Mutations in an antibody Fv modelled against a DUF721 domain-containing protein

The target was a DUF721 domain-containing protein from Flavobacteriales.

Target sequence: MSKRNSNEEKIDEVWLKLIKSYGLARNYEEYQISQAYHKLMGKAITKYTEDLYYKEHRLYVRLTNAVIREELSMGKTKFIEMINKELGEELVLDVVFS

Starting Fv, with the heavy and light chains each numbered sequentially: VH: EVQLVESGGGLIQPGGSLRLSCVVSGFTISDYYMSWIRQAPGKGLEWVSVITFISIIEYADSVKGRFTISRDSSQNTLYLQMNSLRAEDTAVYYCARYMGSDVAWGQGTLVTVSS VL: DIQMTQSPSPLSASVGDRVTITCQASQDVSNFFNWYQQKPGKAPKLLIHDASKLEAGVPSRFSGSGSGTDFTFTISSLQPEDIATYYCQQGYGTPSTFGGGTKVEIK

Computed backbone of the complex, before any changes:
């Protein structure tokens, strides 16, 4: 179970503890990462995003455009830095654009 | 310290051309979305153009075909080439950087298109 | 384009009043939503990002709320230095569009 520090003090705090306790932290983390991705990239890029999947600190992004896939792959280090900054936590250690 | 400094504004006749520059410091220009936003005298804010960190470019319909956004990463400078200028293009032009929640604006440069 | 309908415009209030400005987006923009303050002759200043998160150095009397299509900006107790035009902006779509602005004046 990954340990997640949260600022939610009431119902949200209880839900987060439950999610982390039963392996559901991955689903919540994937939700957080999905929100950060869409915010960071904006619709100009996300309209080409077919699917997002997060497992073991690696984010998988499936894209429908090969040029965008190649451009994002070339900047993956910067992408990782930016998405973690948006998240406020070092949740993403690697990214694969496919 | 993040700074964005616009220049190149001035008085031009309709049909003329101008190139605006925005020199940035405190960050690498190619790491961010860069935008031009304009404000006609006494009016609201209008988005003009964006270039994403992967060089996807978009324009407002009102300027499409007349304006060209570009950047030079070696000079940390954003450009807006404005051709076929019209009176309606009269505005203060702002350079802005953003990425997610991170937003910064320049102070603007005035473009006046008048006979 | 995503239309942003901002109201009221203009707005007159007294010092100490609670001021409320609303924005409606023509489609869901999640919380990709900002509020700006602009004083005459100056660039817009970002006050609130992500619909409700205050920028560093912004007084706590400013607040924002909302998600999706309906957003609210509040000054809990209007001060003389808050005379300005306020703009909402969505950052979800391209173009990133602005509301028409609300000029706040002291009556």
């Amino acid at each position: 179970m990954s340990k997640r520090n949260s600022n939610e003090e009431k119902i949200d705090e209880v839900w987060l503890k439950l999610i982390k306790s039963y392996g559901l932290a991955r689903n919540y983390e994937e939700y957080q990462i999905s929100q950060a991705y869409h915010k960071l990239m904006g619709k100009a890029i996300t309209k080409y995003t077919e699917d997002l999947y997060y497992k073991e600190h690696r984010l998988y992004v499936r894209l429908t455009n090969a040029v965008i896939r190649e451009e994002l792959s070339m900047g993956k280090t910067k992408f990782i830095e930016m998405i973690n900054k948006e998240l406020g936590e070092e949740l993403v250690l690697d990214v694969v654009f496919s | 310290e993040v700074q964005l400094v616009e220049s190149g504004g001035g008085l031009i006749q309709p049909g003329g051309s101008l190139r605006l520059s925005c020199v940035v410091s405190g960050f690498t220009i190619s790491d961010y979305y860069m935008s031009w936003i304009r404000q006609a005298p006494g009016k609201g804010l209008e988005w003009v153009s964006v270039i994403t960190f992967i060089s996807i470019i978009e324009y407002a319909d009102s300027v499409k075909g007349r304006f060209t956004i570009s950047r030079d990463s070696s000079q940390n400078t954003l450009y807006l080439q404005m051709n076929s200028l019209r009176a309606e293009d009269t505005a203060v032009y702002y350079c802005a950087r953003y990425m997610g929640s991170d937003v910064a604006w320049g102070q603007g440069t005035l473009v006046t298109v008048s006979s | 384009d995503i239309q942003m309908t901002q109201s009221p415009s203009p707005l007159s209030a007294s010092v100490g009043d609670r001021v409320t400005i609303t924005c409606q987006a023509s489609q869901d923009v999640s919380n990709f939503f900002n509020w700006y303050q602009q004083k005459p002759g100056k660039a817009p200043k970002l006050l609130i990002h992500d619909a409700s998160k205050l920028e560093a150095g912004v007084p706590s009397r400013f607040s924002g709320s909302g998600s999706g299509t309906d957003f609210t900006f509040t000054i809990s107790s209007l001060q003389p230095e808050d005379i300005a035009t306020y703009y909402c902006q969505q950052g979800y779509g391209t173009p990133s569009t602005f509301g028409g602005g609300t000029k706040v004046e002291i009556k």

All structures were computed, and every statement about binding rests on a prediction rather than a measurement.

Step 1. Heavy I54V and light T94D were made together. Heavy I54, in CDR-H2, lay against target I45, E71 and L72, while light T94, in CDR-L3, only grazed target A44. The modelled interaction got stronger, and the pair entered the running best. V54 kept the old contacts and added target I68, and D94 rested against target K43. Heavy Y32, Y33 and I56 also gained contacts with target M82, I45 and A44, respectively. A closer fit may explain the gain, but neither mutation could be credited alone.

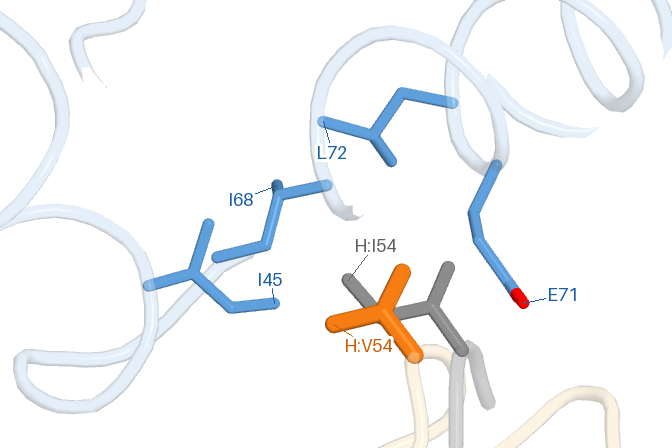
Heavy I54V with target I45, I68, E71 and L72, showing the old side chain in gray, the new one in orange and target residues in blue. Throughout, dashed lines are the polar contacts of just the one model drawn; only those that persist from model to model count as bonds in the text.

Step 2. Heavy E58Q removed the charge from a CDR-H2 residue that formed a salt bridge with target K47. Predicted binding stayed about level, and E58 was retained. Q58 lay against target A44 instead, suggesting that the salt bridge contributed little or that the new contact made up for it.

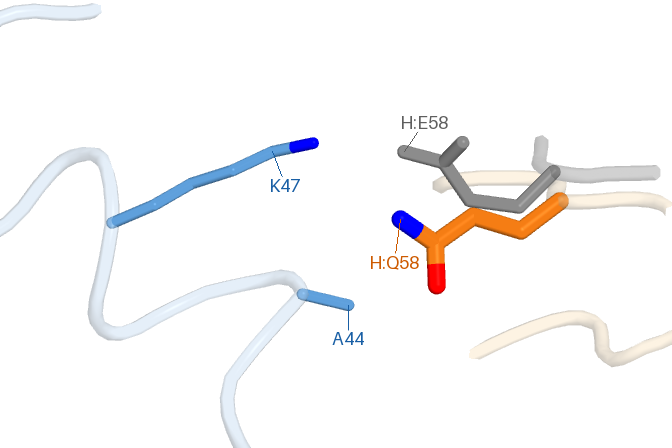
Heavy E58Q with target A44 and K47.

Step 3. Heavy M99R replaced a CDR-H3 methionine that touched target L40 and M82. The modelled interaction was essentially unchanged, so M99 stayed. Arginine kept both contacts, probably through its long aliphatic stem, but brought a positive charge near target K85. Heavy D102 lost its salt bridge to that lysine, and heavy Y32 and F53 lost touch with target M82 and L72, all at no evident net cost.

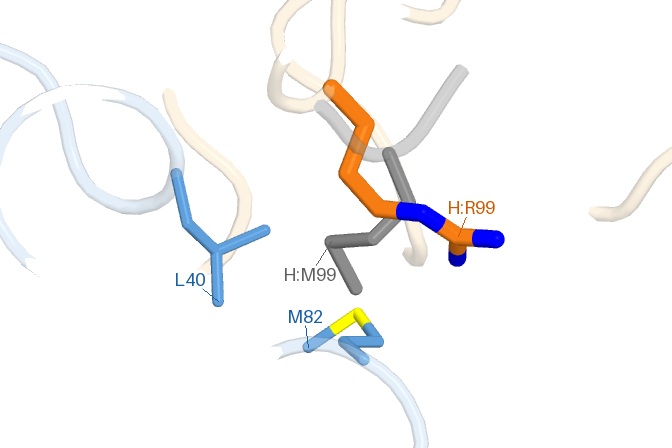
Heavy M99R with target L40 and M82.

Step 4. Light F32L altered a CDR-L1 residue whose ring rested on target H38 and K39. The mutation was expected to hurt and was discarded. Leucine reached only K39, and the pose shifted, separating heavy Y33 from target I45 and heavy I56 from target Y48. The broad ring probably helped to seat the whole Fv.

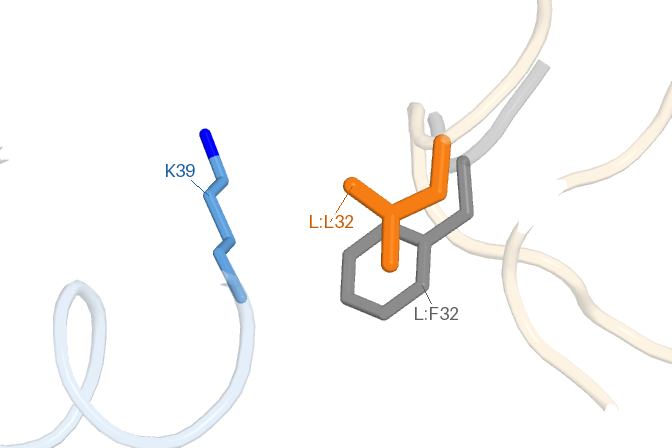
Light F32L with target K39, the old binder laid onto the new pose.

Step 5. Heavy Y33H changed a CDR-H1 tyrosine that touched target M41 and I45 and hydrogen-bonded to the backbone of M41 and G42. The modelled interaction became much stronger, and H33 joined the running best. Histidine still lay against M41, but its hydrogen bonds went to the backbone of target L40 and M41. The shorter ring may have placed its polar atoms better against this stretch of main chain, outweighing the lost I45 contact.

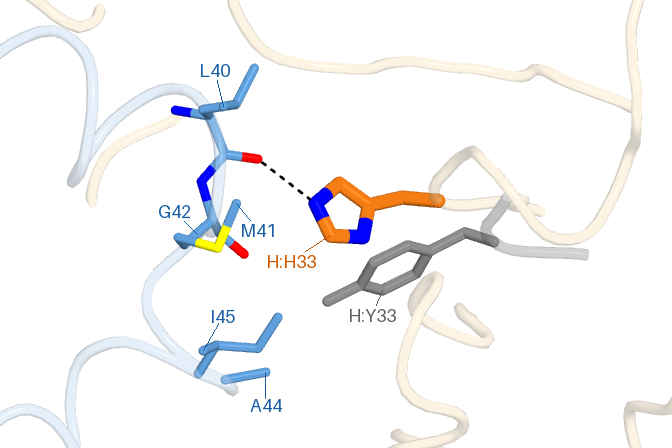
Heavy Y33H with target L40, M41, G42, A44 and I45.

Step 6. Light D28N/V29I changed two CDR-L1 residues that had no consistent contact with the target. The pair made little difference to predicted binding and was not kept. Neither new side chain engaged the target, which probably explained the indifference.

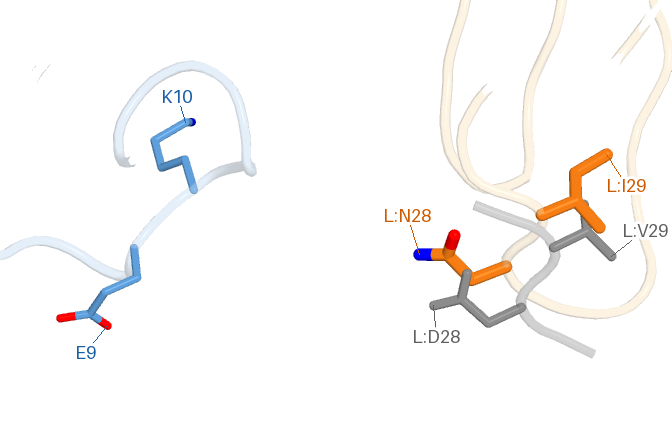
Light D28N/V29I with target E9 and K10.

Step 7. Heavy F53L replaced a CDR-H2 ring that sat against target M41, I45 and L72. The mutation was expected to help, and it was carried forward. Leucine only brushed M41 and I45, so the contacts did not explain the gain. Less bulk may have let neighbouring residues settle more comfortably.

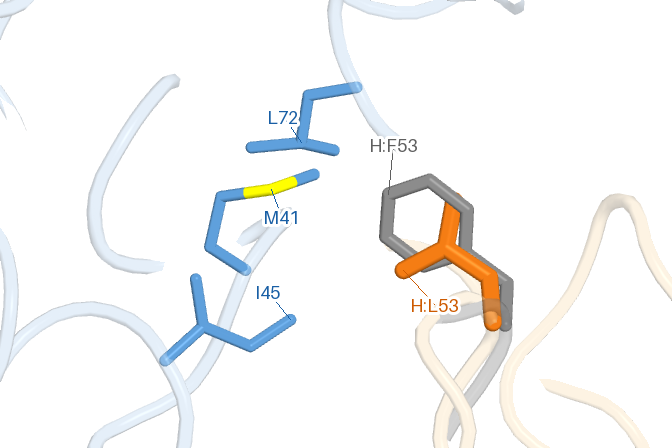
Heavy F53L with target M41, I45 and L72.

Step 8. Heavy H33R replaced the histidine that touched target M41 and hydrogen-bonded to the backbone of L40 and M41. A much weaker interaction was predicted, and H33 was retained. Arginine merely skimmed target K39 through G42, without those bonds. Heavy L53 gained contact with M41 and light D94 bonded to the backbone of target A44, but these did not compensate. A long, flexible side chain apparently could not reproduce the backbone bonding of either ring tried here.

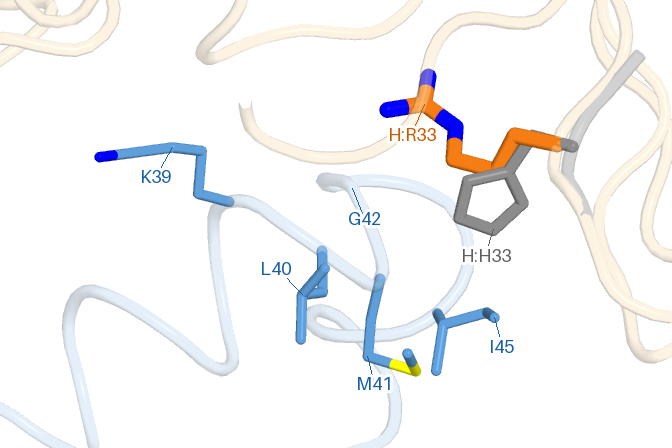
Heavy H33R with target K39, L40, M41, G42 and I45.

Step 9. Light N31D/S96P combined a CDR-L1 position in slight contact with target Q35 and a CDR-L3 position with no regular contact. The modelled interaction held roughly steady, and neither mutation was adopted. D31 formed a salt bridge with target K39, P96 stayed clear of the target, and heavy I56 lost contact with target I68. The gain and loss may have cancelled, or both may have been minor.

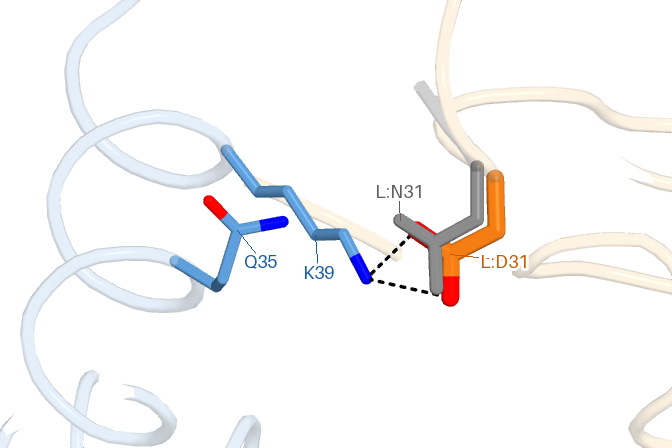
Light N31D with target Q35 and K39.

Step 10. Heavy M34Q altered a CDR-H1 residue with no lasting target contact. It was expected neither to help nor to hurt, and M34 stayed. Glutamine made no contact either. The adjacent H33 lost its hydrogen bond to the backbone of target M41, suggesting that this particular bond was not essential.

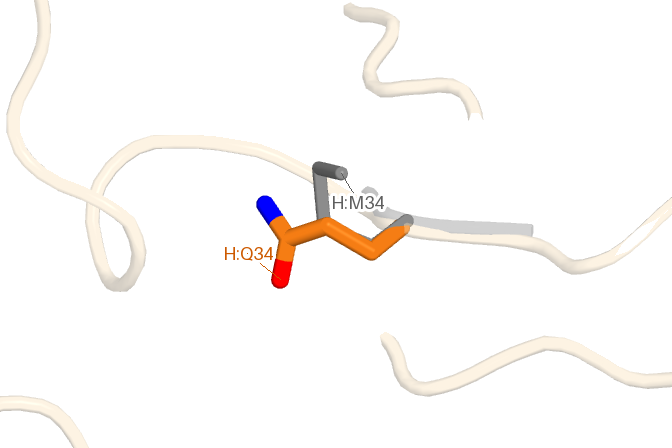
Heavy M34Q, with no target residue close enough to be drawn.

Step 11. Light N31D was made alone, again replacing the asparagine that grazed target Q35. Predicted binding hardly moved, and the running best stood. The salt bridge with target K39 formed again. That lysine already had light D50 as a partner, so another acid may have had little to add.

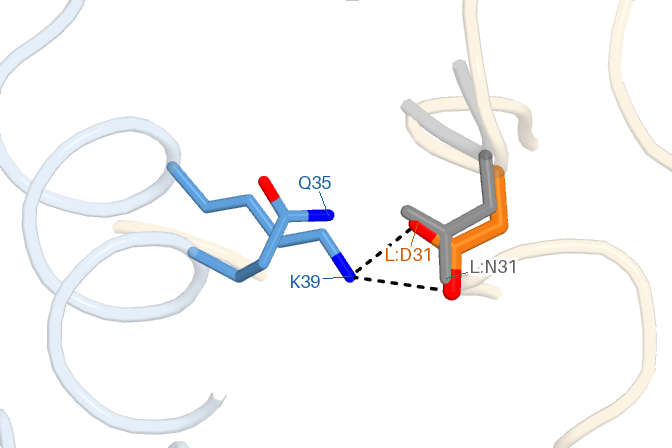
Light N31D with target Q35 and K39.

Step 12. Light G91N added a side chain at a CDR-L3 position that did not consistently meet the target. The modelled interaction was about as strong as before, and glycine was kept. Asparagine seemed to be accommodated without finding a partner on the target.

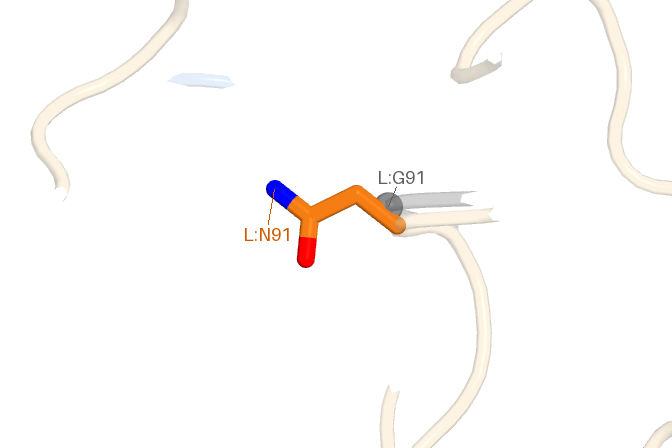
Light G91N, with no target residue close enough to be drawn.

Step 13. Light S96P was made alone, at the CDR-L3 serine that lacked regular target contact. No appreciable effect on binding was predicted, and it was set aside. Proline remained out of contact, although light D94 gained a hydrogen bond to the backbone of target A44. Any stiffening of the loop apparently brought no net benefit.

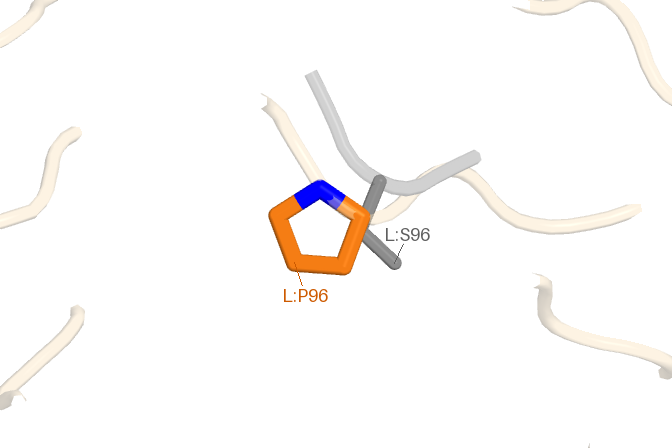
Light S96P, with no target residue close enough to be drawn.

Step 14. Heavy G100K replaced a CDR-H3 glycine that lightly touched target K39, L40 and E86. The modelled interaction weakened sharply, and G100 was retained. Lysine lay against K39 and E86 and formed a salt bridge with E86, while light D94 gained contact with target A44. However, heavy S101 lost both its side-chain and backbone hydrogen bonds to E86. The added side chain probably disturbed the loop's fit, at a cost the salt bridge could not repay.

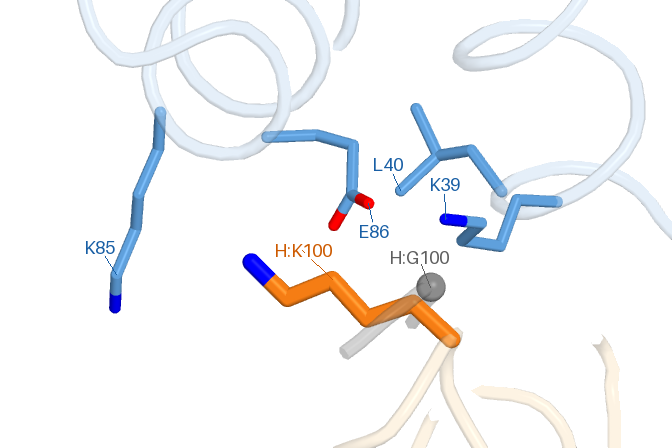
Heavy G100K with target K39, L40, K85 and E86.

Step 15. Heavy G100D put an acid in place of the same glycine beside target K39, L40 and E86. It was expected to hurt badly and was rejected. Aspartate only brushed E86. Heavy S101 again lost its bonds to E86, and heavy D102 lost its salt bridge with target K85, although heavy L53 gained contact with target M41. Since opposite charges caused similar damage, the position probably needed glycine's small size or backbone freedom.

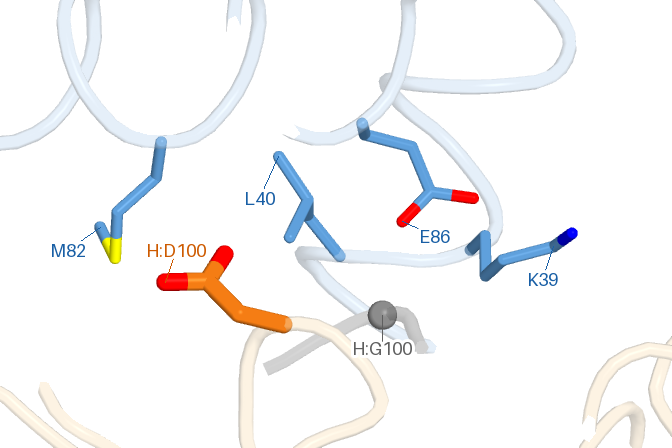
Heavy G100D with target K39, L40, M82 and E86.

Step 16. Heavy I56F enlarged a CDR-H2 residue nestled against target A44, I45, Y48 and I68. The modelled interaction got weaker, so I56 stayed. Phenylalanine kept Y48 and I68 but lost A44 and I45. A flat ring seemed to fit this hydrophobic surface less well than a branched side chain.

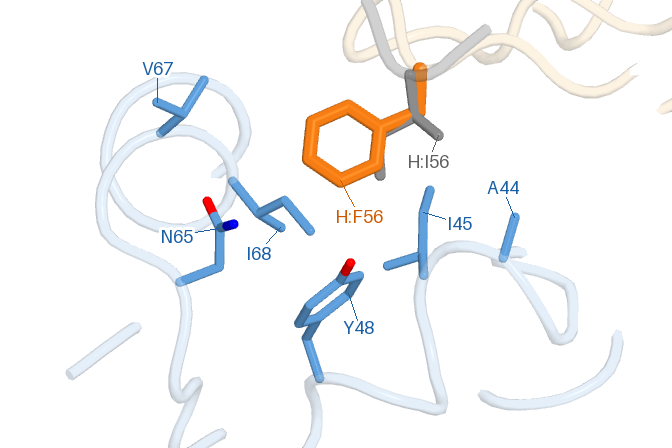
Heavy I56F with target A44, I45, Y48, N65, V67 and I68.

Step 17. Heavy V54H replaced the valine that contacted target I45, I68, E71 and L72. Predicted binding was far weaker, and V54 was retained. The complex could not be modelled with confidence, so no new contacts could be assigned. A bulkier, polar ring may have been a poor match for a largely hydrophobic site that had accepted isoleucine and valine.

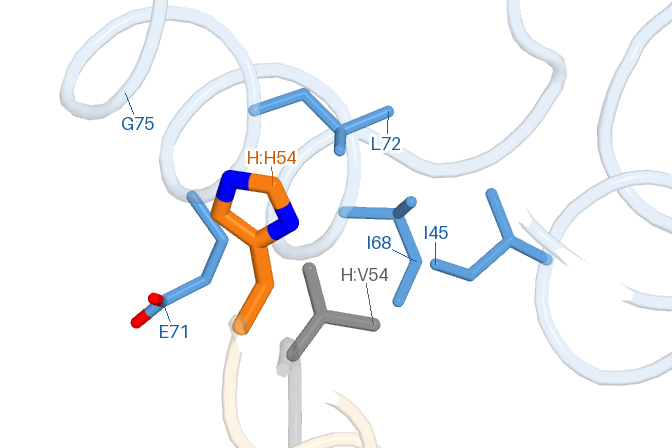
Heavy V54H with target I45, I68, E71, L72 and G75.

The best design overall carried heavy Y33H/F53L/I54V and light T94D. Its interface was modelled with confidence, and its predicted interaction was much stronger than that of the starting Fv.

Final Fv: VH: EVQLVESGGGLIQPGGSLRLSCVVSGFTISDYHMSWIRQAPGKGLEWVSVITLVSIIEYADSVKGRFTISRDSSQNTLYLQMNSLRAEDTAVYYCARYMGSDVAWGQGTLVTVSS VL: DIQMTQSPSPLSASVGDRVTITCQASQDVSNFFNWYQQKPGKAPKLLIHDASKLEAGVPSRFSGSGSGTDFTFTISSLQPEDIATYYCQQGYGDPSTFGGGTKVEIK

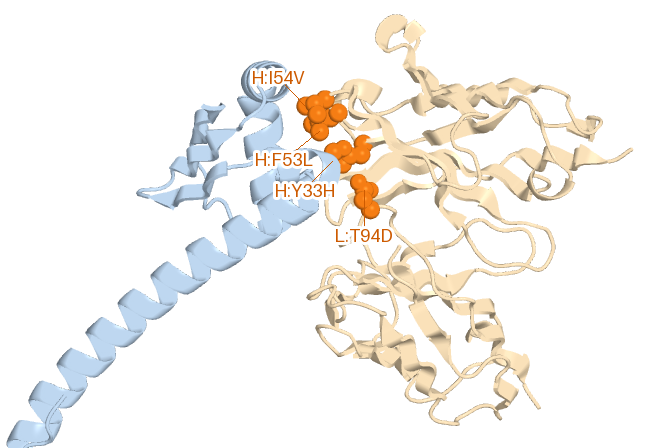
The final complex, with the target in pale blue, the binder in pale orange and the side chains that differ from the start as orange spheres.

On this largely helical site, the predictions favored a close fit over added bulk or charge. Heavy position 33 did best with histidine, hydrogen-bonded to the backbone of target L40 and M41. The hydrophobic surface around target I45, Y48, I68 and L72 suited branched aliphatic residues at heavy 54 and 56, with leucine preferred to phenylalanine at heavy 53. Light 32 favored an aromatic ring against target H38 and K39. In CDR-H3, glycine at heavy 100 appeared to let S101 bond to target E86, while a long side chain at heavy 99 covered target L40 and M82.

The changes to avoid, according to the predictions, were arginine at heavy 33, rings at heavy 54 or 56, either charge at heavy 100 and leucine at light 32. Adding a salt bridge to target K39, removing the one to K47 or altering residues away from the contact surface was expected to make little difference.